# An antibody Fv against the carrier domain of AgiA

The surface this antibody covers is a stretch of helix bearing an exposed phenylalanine, a leucine and a cysteine. A loop with another phenylalanine borders it on one side, and a short tail of aspartate and valine on the other. It belongs to the carrier domain of the nonribosomal peptide synthetase AgiA from Aspergillus flavus. All structures and binding outcomes here are computed predictions, and none has been measured.

Target sequence: PSPGTLEATLASYWGTILGIDQEVISLETPFSHLGGDSVRAISLLALLRRNNFQLNLTDLGSFSTIRSQAFRILCDV

Starting design: VH: QVQLVQSGAEVKKPGASVKVSCKAFGYTFTNYAMHWVRQAPGQGLEWVGWIIVKKGVTKYAQKFQGRVTMTRDTSISTAYMELSRLRSDDTAVYYCARQDVRTPYPYLDVWGQGTMVTVSS VL: DIQMTQSPSSVSASVGDRVTIACRASQDISNYLNWYQQRPGKAPQLLIYAASNLQSGVPSRFSGSGSGTDFTLTINSLQPEDFATYYCQQLDYSGSTFGGGTKLEIK

Co-folded model of the target and the binder:
């Protein structure tokens, strides 16, 4: 993802939670396909909330890729 | 009654600009993205772009980058598409169509009636 | 940039026939595929979303199938009101492409 974008920020958070290099995370790969489980999903949600991003647990299940999460956050619902 | 009502037909000369409006009725405007799709006479549908109503964020098809601007006014539930430096092959019916951004699969469930834009010298 | 190829470009069929329309994506689009019907002089109307989900109010004779790159719209008992042009659409969070359309003519 391009530096300074929401997608780049989300890739950084995913990398932190999953313990992998953010630069190799595809925008289209689901969280669960990278080893994301429910414990890590809760940790991701907490990290997002600390950084003032509004997603709930249902959103993480439905919008499971970086690209879809970025879109959902931009819609601010 | 959910509906999208578009502004009336326009006739323009090459090089001019056109701004088409799309007024939303019967739903929470800010829960949606508004798409613009055009159709030249006798031709298929061509996606122009979308605007996320709540934050005003836009995405345009590469073909229209630099010539299209999508905006909205949430106080009157109206979306706009402006196309500049018009040429004859911009002659088309321009549709607005909404996408519920709360759903995980995007689709265009309600369409406006279309606005005919004719570009002729 | 994703290309959507729709076939056939036109089809002529009789009332009661089963008609299939194909749509092929140039790359895997999962199930991010919608189908629309457009009657002459009218705006398109959504028929099917996410490849196989029937929109509310659409008759059950319409169905969609497929995932990945190959998708099909089926009309199982063609009615006179089904005379229209049908479009597939790839639509995801990064943009959209429509197929070229299939004009369905009733014999």
């Amino acid at each position: 993802p391009s530096p300074g974008t929401l997608e780049a920020t989300l890739a950084s958070y995913w990398g932190t939670i999953l313990g992998i290099d953010q630069e190799v995370i595809s925008l289209e790969t689901p969280f669960s396909h990278l080893g994301g489980d429910s414990v890590r999903a809760i940790s991701l949600l907490a990290l997002l909330r600390r950084n003032n991003f509004q997603l709930n647990l249902t959103d993480l299940g439905s919008f499971s890729t970086i690209r879809s999460q970025a879109f959902r956050i931009l819609c601010d619902v | 009654q959910v509906q999208l009502v578009q502004s009336g037909a326009e006739v323009k000369k090459p090089g001019a600009s056109v701004k088409v409006s799309c007024k939303a009725f019967g739903y929470t405007f800010t829960n949606y993205a508004m798409h613009w799709v055009r159709q030249a006479p006798g031709q298929g549908l061509e996606w122009v772009g979308w605007i996320i109503v709540k934050k005003g964020v836009t995405k345009y098809a590469q073909k229209f980058q630099g010539r299209v601007t999508m905006t909205r006014d949430t106080s009157i539930s109206t979306a706009y598409m402006e196309l500049s430096r018009l040429r004859s092959d911009d002659t088309a019916v321009y549709y607005c169509a909404r996408q519920d951004v709360r759903t995980p699969y995007p689709y265009l469930d309600v369409w406006g009636q279309g606005t005919m834009v004719t570009v002729s010298s | 940039d994703i290309q959507m190829t729709q076939s056939p470009s036109s089809v002529s069929a009789s009332v009661g026939d089963r008609v299939t329309i194909a749509c092929r994506a140039s790359q895997d689009i999962s199930n991010y595929l919608n189908w629309y019907q457009q009657r002459p002089g009218k705006a398109p109307q959504l028929l099917i979303y996410a490849a196989s989900n029937l929109q509310s109010g659409v008759p059950s004779r319409f169905s969609g199938s497929g995932s990945g790159t190959d998708f099909t719209l089926t009309i199982n008992s063609l009615q006179p009101e089904d005379f229209a042009t049908y479009y597939c659409q790839q639509l995801d969070y990064s943009g959209s492409t429509f197929g070229g359309g299939t004009k369905l003519e009733i014999k």

Binder residues are marked VH or VL, and numbering is sequential along each chain rather than by an antibody scheme.

In the starting model, target F71 is surrounded by VH W50 and I52 of CDR-H2, VH V101 of CDR-H3 and VL Y93 of CDR-L3. VH K54 and K55 meet the target's tail at D76, while VH P104 rests against target S62.

## VH Y105->P and VL G95->L

Q: VH Y105 in CDR-H3 becomes proline, and VL G95 in CDR-L3 becomes leucine. Neither original residue keeps steady contact with the target. Is this candidate predicted to be a stronger binder, a weaker one, or unchanged?

A: Stronger, by prediction, and both swaps are carried forward. The new residues make no lasting contact either, so contacts do not explain the gain. Adding proline and removing glycine both restrict a backbone and might steady the loops, but neither swap can be credited alone.

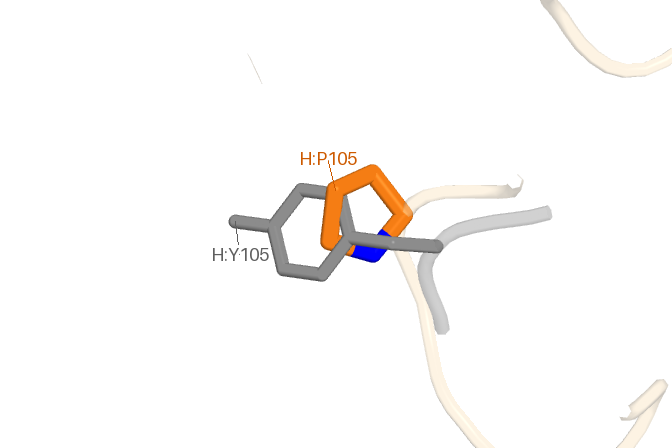
VH Y105->P, with no target residue near enough to draw; close-ups show the old side chain in gray, the new in orange and target residues in blue. Here and below, any dashes link polar atoms that lie close in one sampled model; the discussion ignores those that don't recur across predictions.

## VH V101->Y and VL Y32->R

Q: VH V101, lying against target F71 and C75, becomes tyrosine. VL Y32 in CDR-L1, which grazes target E28, becomes arginine. Would this candidate outcompete the best design so far?

A: No, it is predicted to lose, and both swaps are dropped. The tyrosine still meets target F71 and C75, but the arginine finds no steady partner. VH K55 gives up its salt bridge to target D76 and shifts to L74, while VH V57 and Q99 gain contact with target P3 and F71, respectively. The larger ring may be nudging the interface out of place, though either swap could be responsible.

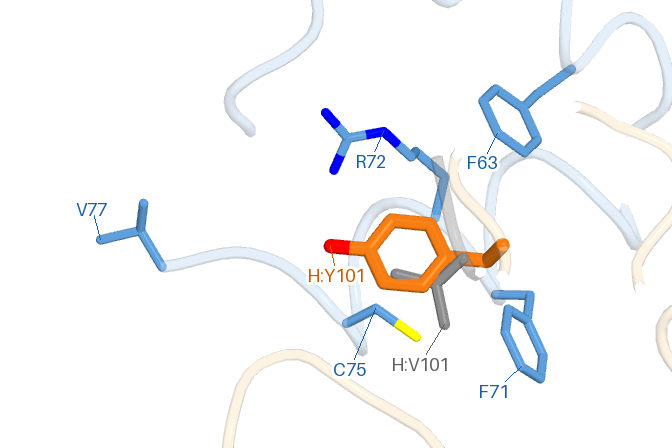
VH V101->Y beside target F63, F71, R72, C75 and V77.

## VH P104->M

Q: VH P104 in CDR-H3 now rests on target S62 and F63. Does swapping it for methionine help, hurt or make no difference?

A: It hurts predicted binding, so proline stays. The candidate cannot be placed reliably on the target, leaving its contacts unknown. A long, flexible side chain may fit poorly where the compact ring sits.

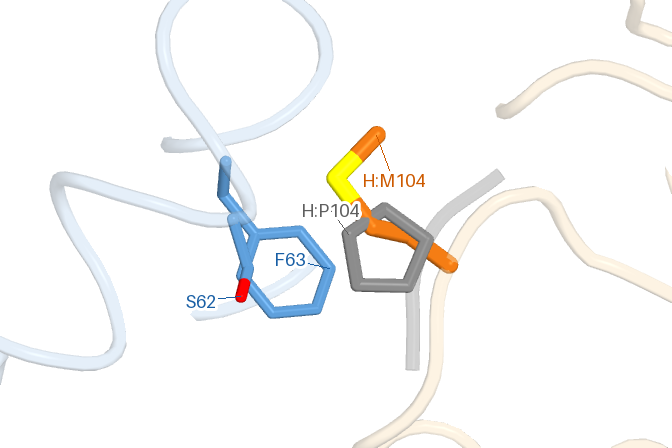
VH P104->M beside target S62 and F63.

## VH I52->Y and VH K54->R

Q: VH I52, nestled against target F71, L74 and C75, becomes tyrosine. VH K54, which hydrogen-bonds to the backbone of target D76 and touches V77, becomes arginine. How does this candidate fare against the best design so far?

A: Far worse in the prediction, and it is set aside. No dependable bound arrangement emerges. Arginine preserves the charge, so crowding of the target helix by tyrosine is a tempting explanation, but the swaps are not tested separately.

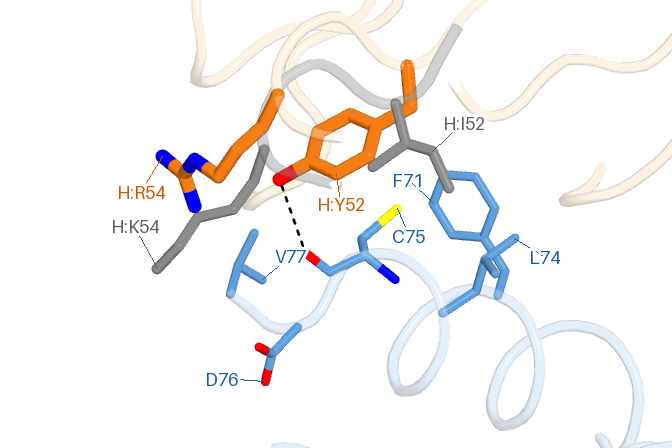
VH I52->Y and VH K54->R with target F71, L74, C75, D76 and V77.

## VH K54->N and VH P104->L

Q: VH K54, reaching to target D76 and V77, becomes asparagine. VH P104, against target S62 and F63, becomes leucine. What is the expected binding outcome?

A: Binding is expected to be greatly diminished, and neither swap is kept. The antibody's position is too uncertain to read contacts from. Asparagine loses lysine's reach and charge near the acidic tail, and leucine, like methionine, may be too large at VH 104. Either or both could matter.

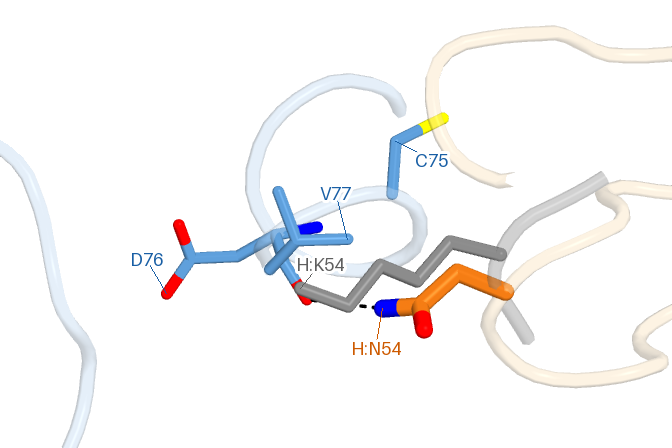
VH K54->N near target C75, D76 and V77.

## VH V57->T and VH V101->Q

Q: VH V57 in CDR-H2 only brushes target L74, whereas VH V101 sits against target F71 and C75. Were they threonine and glutamine, respectively, how would the binder fare?

A: It is predicted to fare far worse than the best design so far, so both valines remain. The model settles on no convincing complex. Both swaps bring polar groups toward a nonpolar surface, where they may shed water without gaining hydrogen bonds. VH 101 is the more closely engaged position, but its share of the loss is unknown.

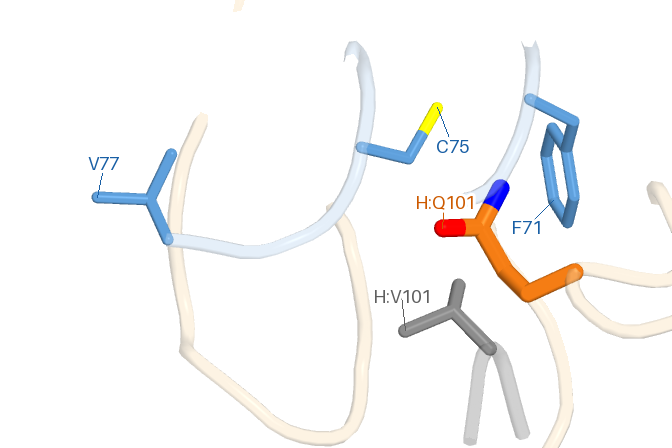
VH V101->Q beside target F71, C75 and V77.

## VH T103->H and VL Y93->L

Q: VH T103 in CDR-H3, lightly touching target F63, becomes histidine. VL Y93, which spans target F63, R67, S68 and F71, becomes leucine. Where does this candidate belong: stronger binder, weaker binder, or no change?

A: It is modelled as a much weaker binder and is discarded. There is no trustworthy placement to inspect. Leucine probably cannot cover the surface that a broad aromatic ring does, although histidine might also disturb CDR-H3.

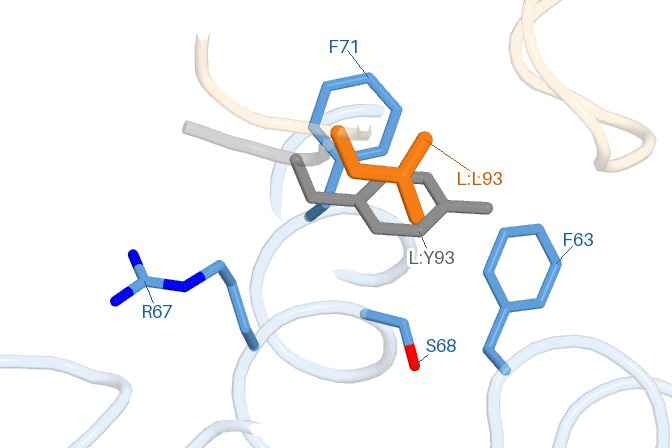
VL Y93->L among target F63, R67, S68 and F71.

## VH R102->L

Q: VH R102 in CDR-H3 makes only glancing contact with target F63 and V77. Would a candidate with leucine here outcompete the best design so far?

A: Plausibly not; the two are predicted to be evenly matched, and arginine stays. Leucine settles against target R72 and V77, and VH K54 gains contact with target C75. A nonpolar side chain seems a reasonable neighbour for valine, yet the added contacts bring no clear advantage here.

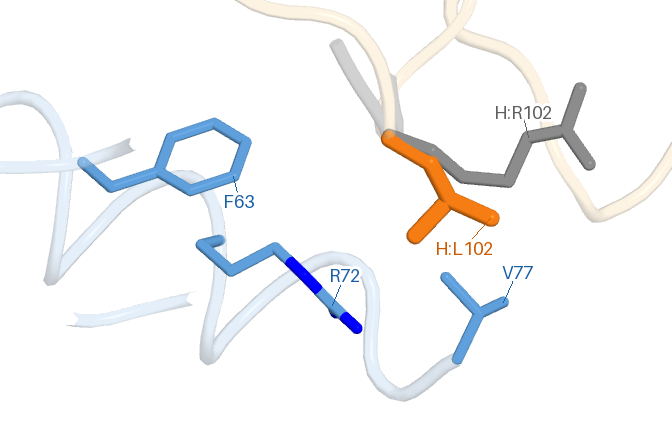
VH R102->L with target F63, R72 and V77.

## VH I52->L and VH P104->T

Q: VH I52, against target F71, L74 and C75, becomes leucine. VH P104, against target S62 and F63, becomes threonine. Is the pair helpful, harmful or neutral?

A: Helpful to predicted binding, and this becomes the best design so far. Each new residue touches the same partners as its predecessor, so any explanation lies in finer detail. Leucine's different branching may suit the helix, while threonine stays small and frees the backbone from proline's ring. The credit belongs to the pair.

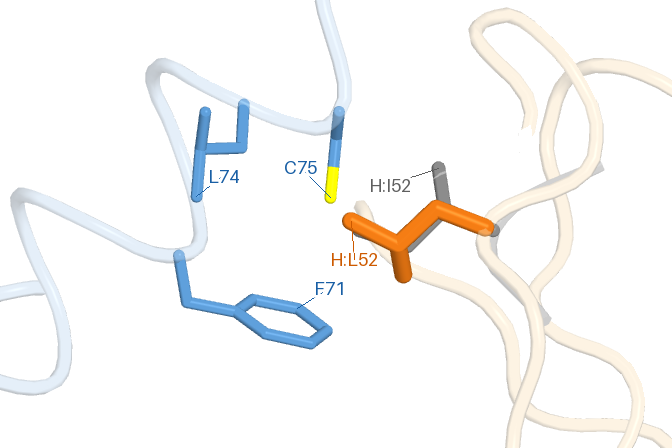
VH I52->L against target F71, L74 and C75.

## VH T104->K

Q: VH T104, in contact with target S62 and F63, becomes lysine. Briefly, how does this candidate compare with the best design so far?

A: It fares far worse in the model, and threonine is retained. Lysine keeps contact with target S62 but loses F63, and the salt bridge between VH K55 and target D76 disappears. Together with the methionine and leucine candidates, this suggests that VH 104 favors a compact side chain. Lysine's charge may add to the cost.

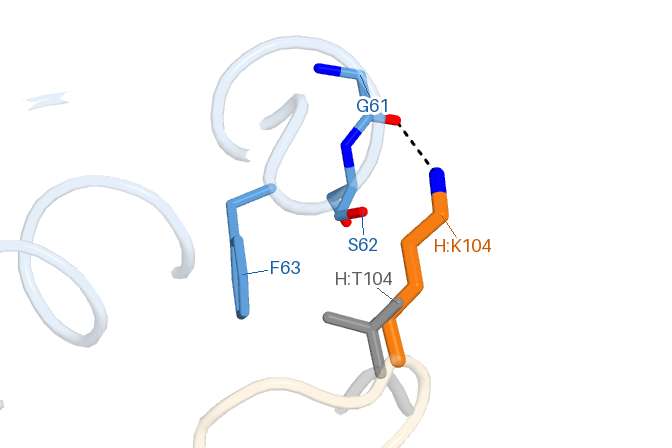
VH T104->K beside target G61, S62 and F63.

## VH Q99->L

Q: VH Q99 in CDR-H3 just reaches target F71. What binding outcome should we expect from leucine in its place?

A: Diminished binding is predicted, so glutamine stays. Leucine likewise only skims target F71, and VH V57 gains contact with target P3. These contacts do not account for the loss. Perhaps glutamine's polar group helps support the antibody's own loop.

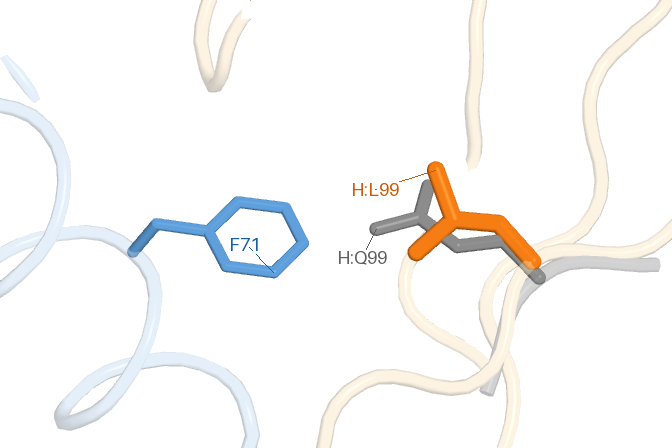
VH Q99->L near target F71.

## VH W50->M and VL Y93->L

Q: VH W50 leans on target F71, and VL Y93 lies across target F63, R67, S68 and F71. If the binder carried methionine and leucine at these respective positions, how would it fare?

A: Far worse than the best design so far, the prediction says, and both aromatics stay. No reliable binding geometry is found. Removing both rings probably strips away much of the wall around target F71. VL Y93->L has now appeared in two large losses, though never alone.

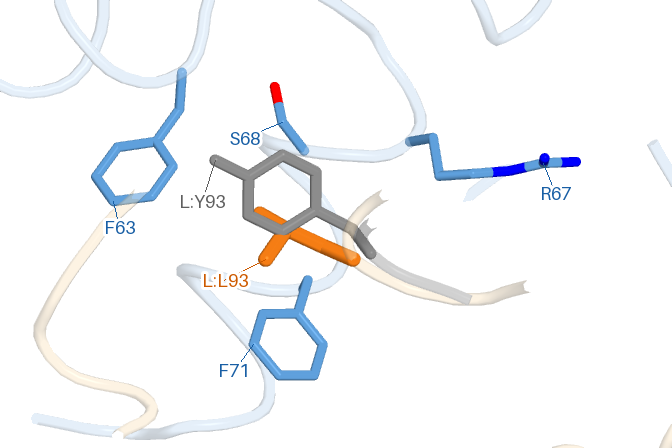
VL Y93->L with target F63, R67, S68 and F71.

## VH G56->D and VH T104->P

Q: VH G56 in CDR-H2, which has no steady target partner, becomes aspartate. VH T104, on target S62 and F63, returns to proline. Stronger binder, weaker binder, or no change?

A: Weaker, as computed, and neither swap is adopted. Aspartate makes no lasting contact and proline touches the same residues as threonine, so the contacts offer no explanation. Threonine may be the better fit at VH 104, or CDR-H2 may need glycine's flexibility.

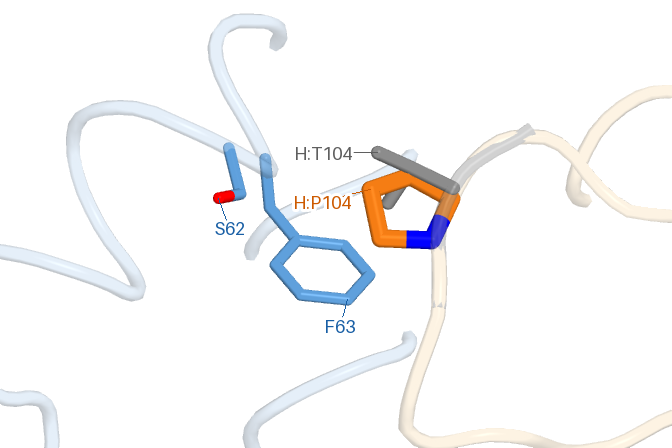
VH T104->P beside target S62 and F63.

## VH T103->Y and VL Y93->Q

Q: VH T103, at the fringe of target F63, becomes tyrosine. VL Y93, covering target F63, R67, S68 and F71, becomes glutamine. Would this candidate beat the best design so far for the target?

A: No, it is predicted to lose by a wide margin, and both swaps are dropped. Its placement is too doubtful to assign contacts. A ring added at VH 103 apparently cannot make up for the one removed at VL 93, and it may itself be too bulky.

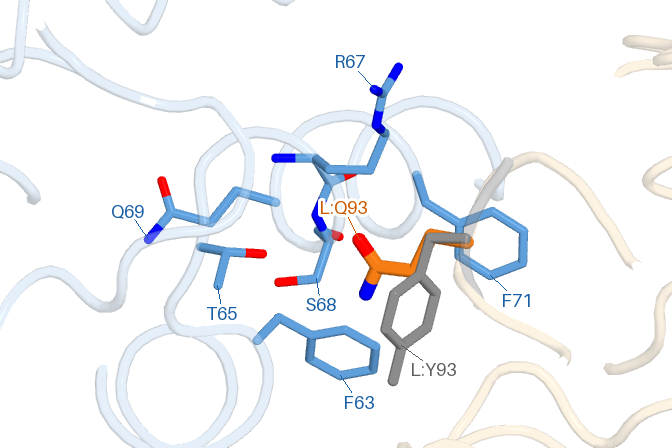
VL Y93->Q, with the candidate laid onto the earlier design's pose, near target F63, T65, R67, S68, Q69 and F71.

## VH R102->L alongside VH L52 and T104

Q: VH R102 still only grazes target F63 and V77. It again becomes leucine, now in a design carrying VH L52 and T104. Does the swap help, hurt or prove neutral?

A: It helps predicted binding and is kept. Leucine again lies against target R72 and V77. VH V57 gains target P3, while VH K54 loses target V77 and VH K55 loses its salt bridge to target D76.

Leucine plausibly supplies nonpolar contact and removes a positive charge near target R72. It made the same contacts when the swap was neutral, however, so its benefit seems to depend on the surrounding residues.

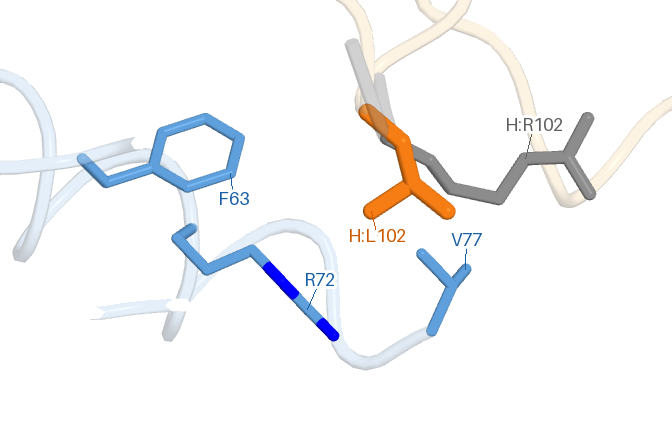
VH R102->L beside target F63, R72 and V77.

## The resulting design

The best design overall carries VH I52->L, R102->L, P104->T and Y105->P, together with VL G95->L. It is predicted to bind far better than the start, with moderate confidence in the modelled interface.

Final design: VH: QVQLVQSGAEVKKPGASVKVSCKAFGYTFTNYAMHWVRQAPGQGLEWVGWILVKKGVTKYAQKFQGRVTMTRDTSISTAYMELSRLRSDDTAVYYCARQDVLTTPPYLDVWGQGTMVTVSS VL: DIQMTQSPSSVSASVGDRVTIACRASQDISNYLNWYQQRPGKAPQLLIYAASNLQSGVPSRFSGSGSGTDFTLTINSLQPEDFATYYCQQLDYSLSTFGGGTKLEIK

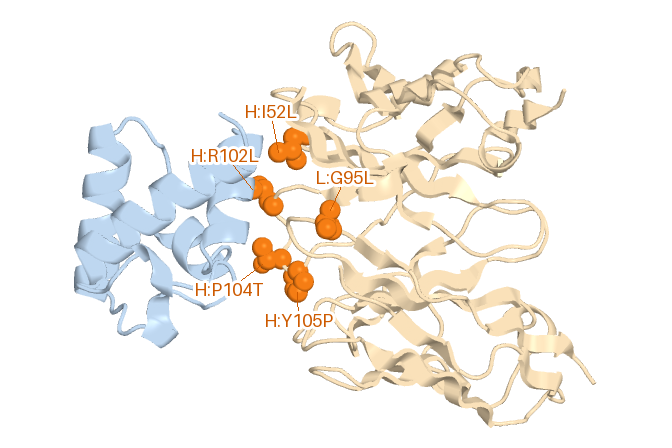
The whole final complex, with the target in pale blue, the binder in pale orange and side chains that differ from the start as orange spheres.

## What this target wants from a binder

The predictions favor a nonpolar enclosure for target F71: aromatic rings at VH 50 and VL 93, and modest aliphatic side chains, leucine and valine, at VH 52 and VH 101. At the target's tail, they favor keeping VH K54 and K55 near target D76, although the salt bridge appears dispensable. Leucine at VH 102 suits target R72 and V77 once VH L52 and T104 are present. Against target S62 and F63, VH 104 does best with a compact residue such as threonine. The pair VH P105 and VL L95 is favored despite making no steady contact.

The clearest things to avoid, shown by single swaps, are long side chains at VH 104 and leucine at VH 99. Paired swaps also argue, less directly, against removing the aromatic rings, putting tyrosine at VH 52 or VH 101, or making VH 101 polar.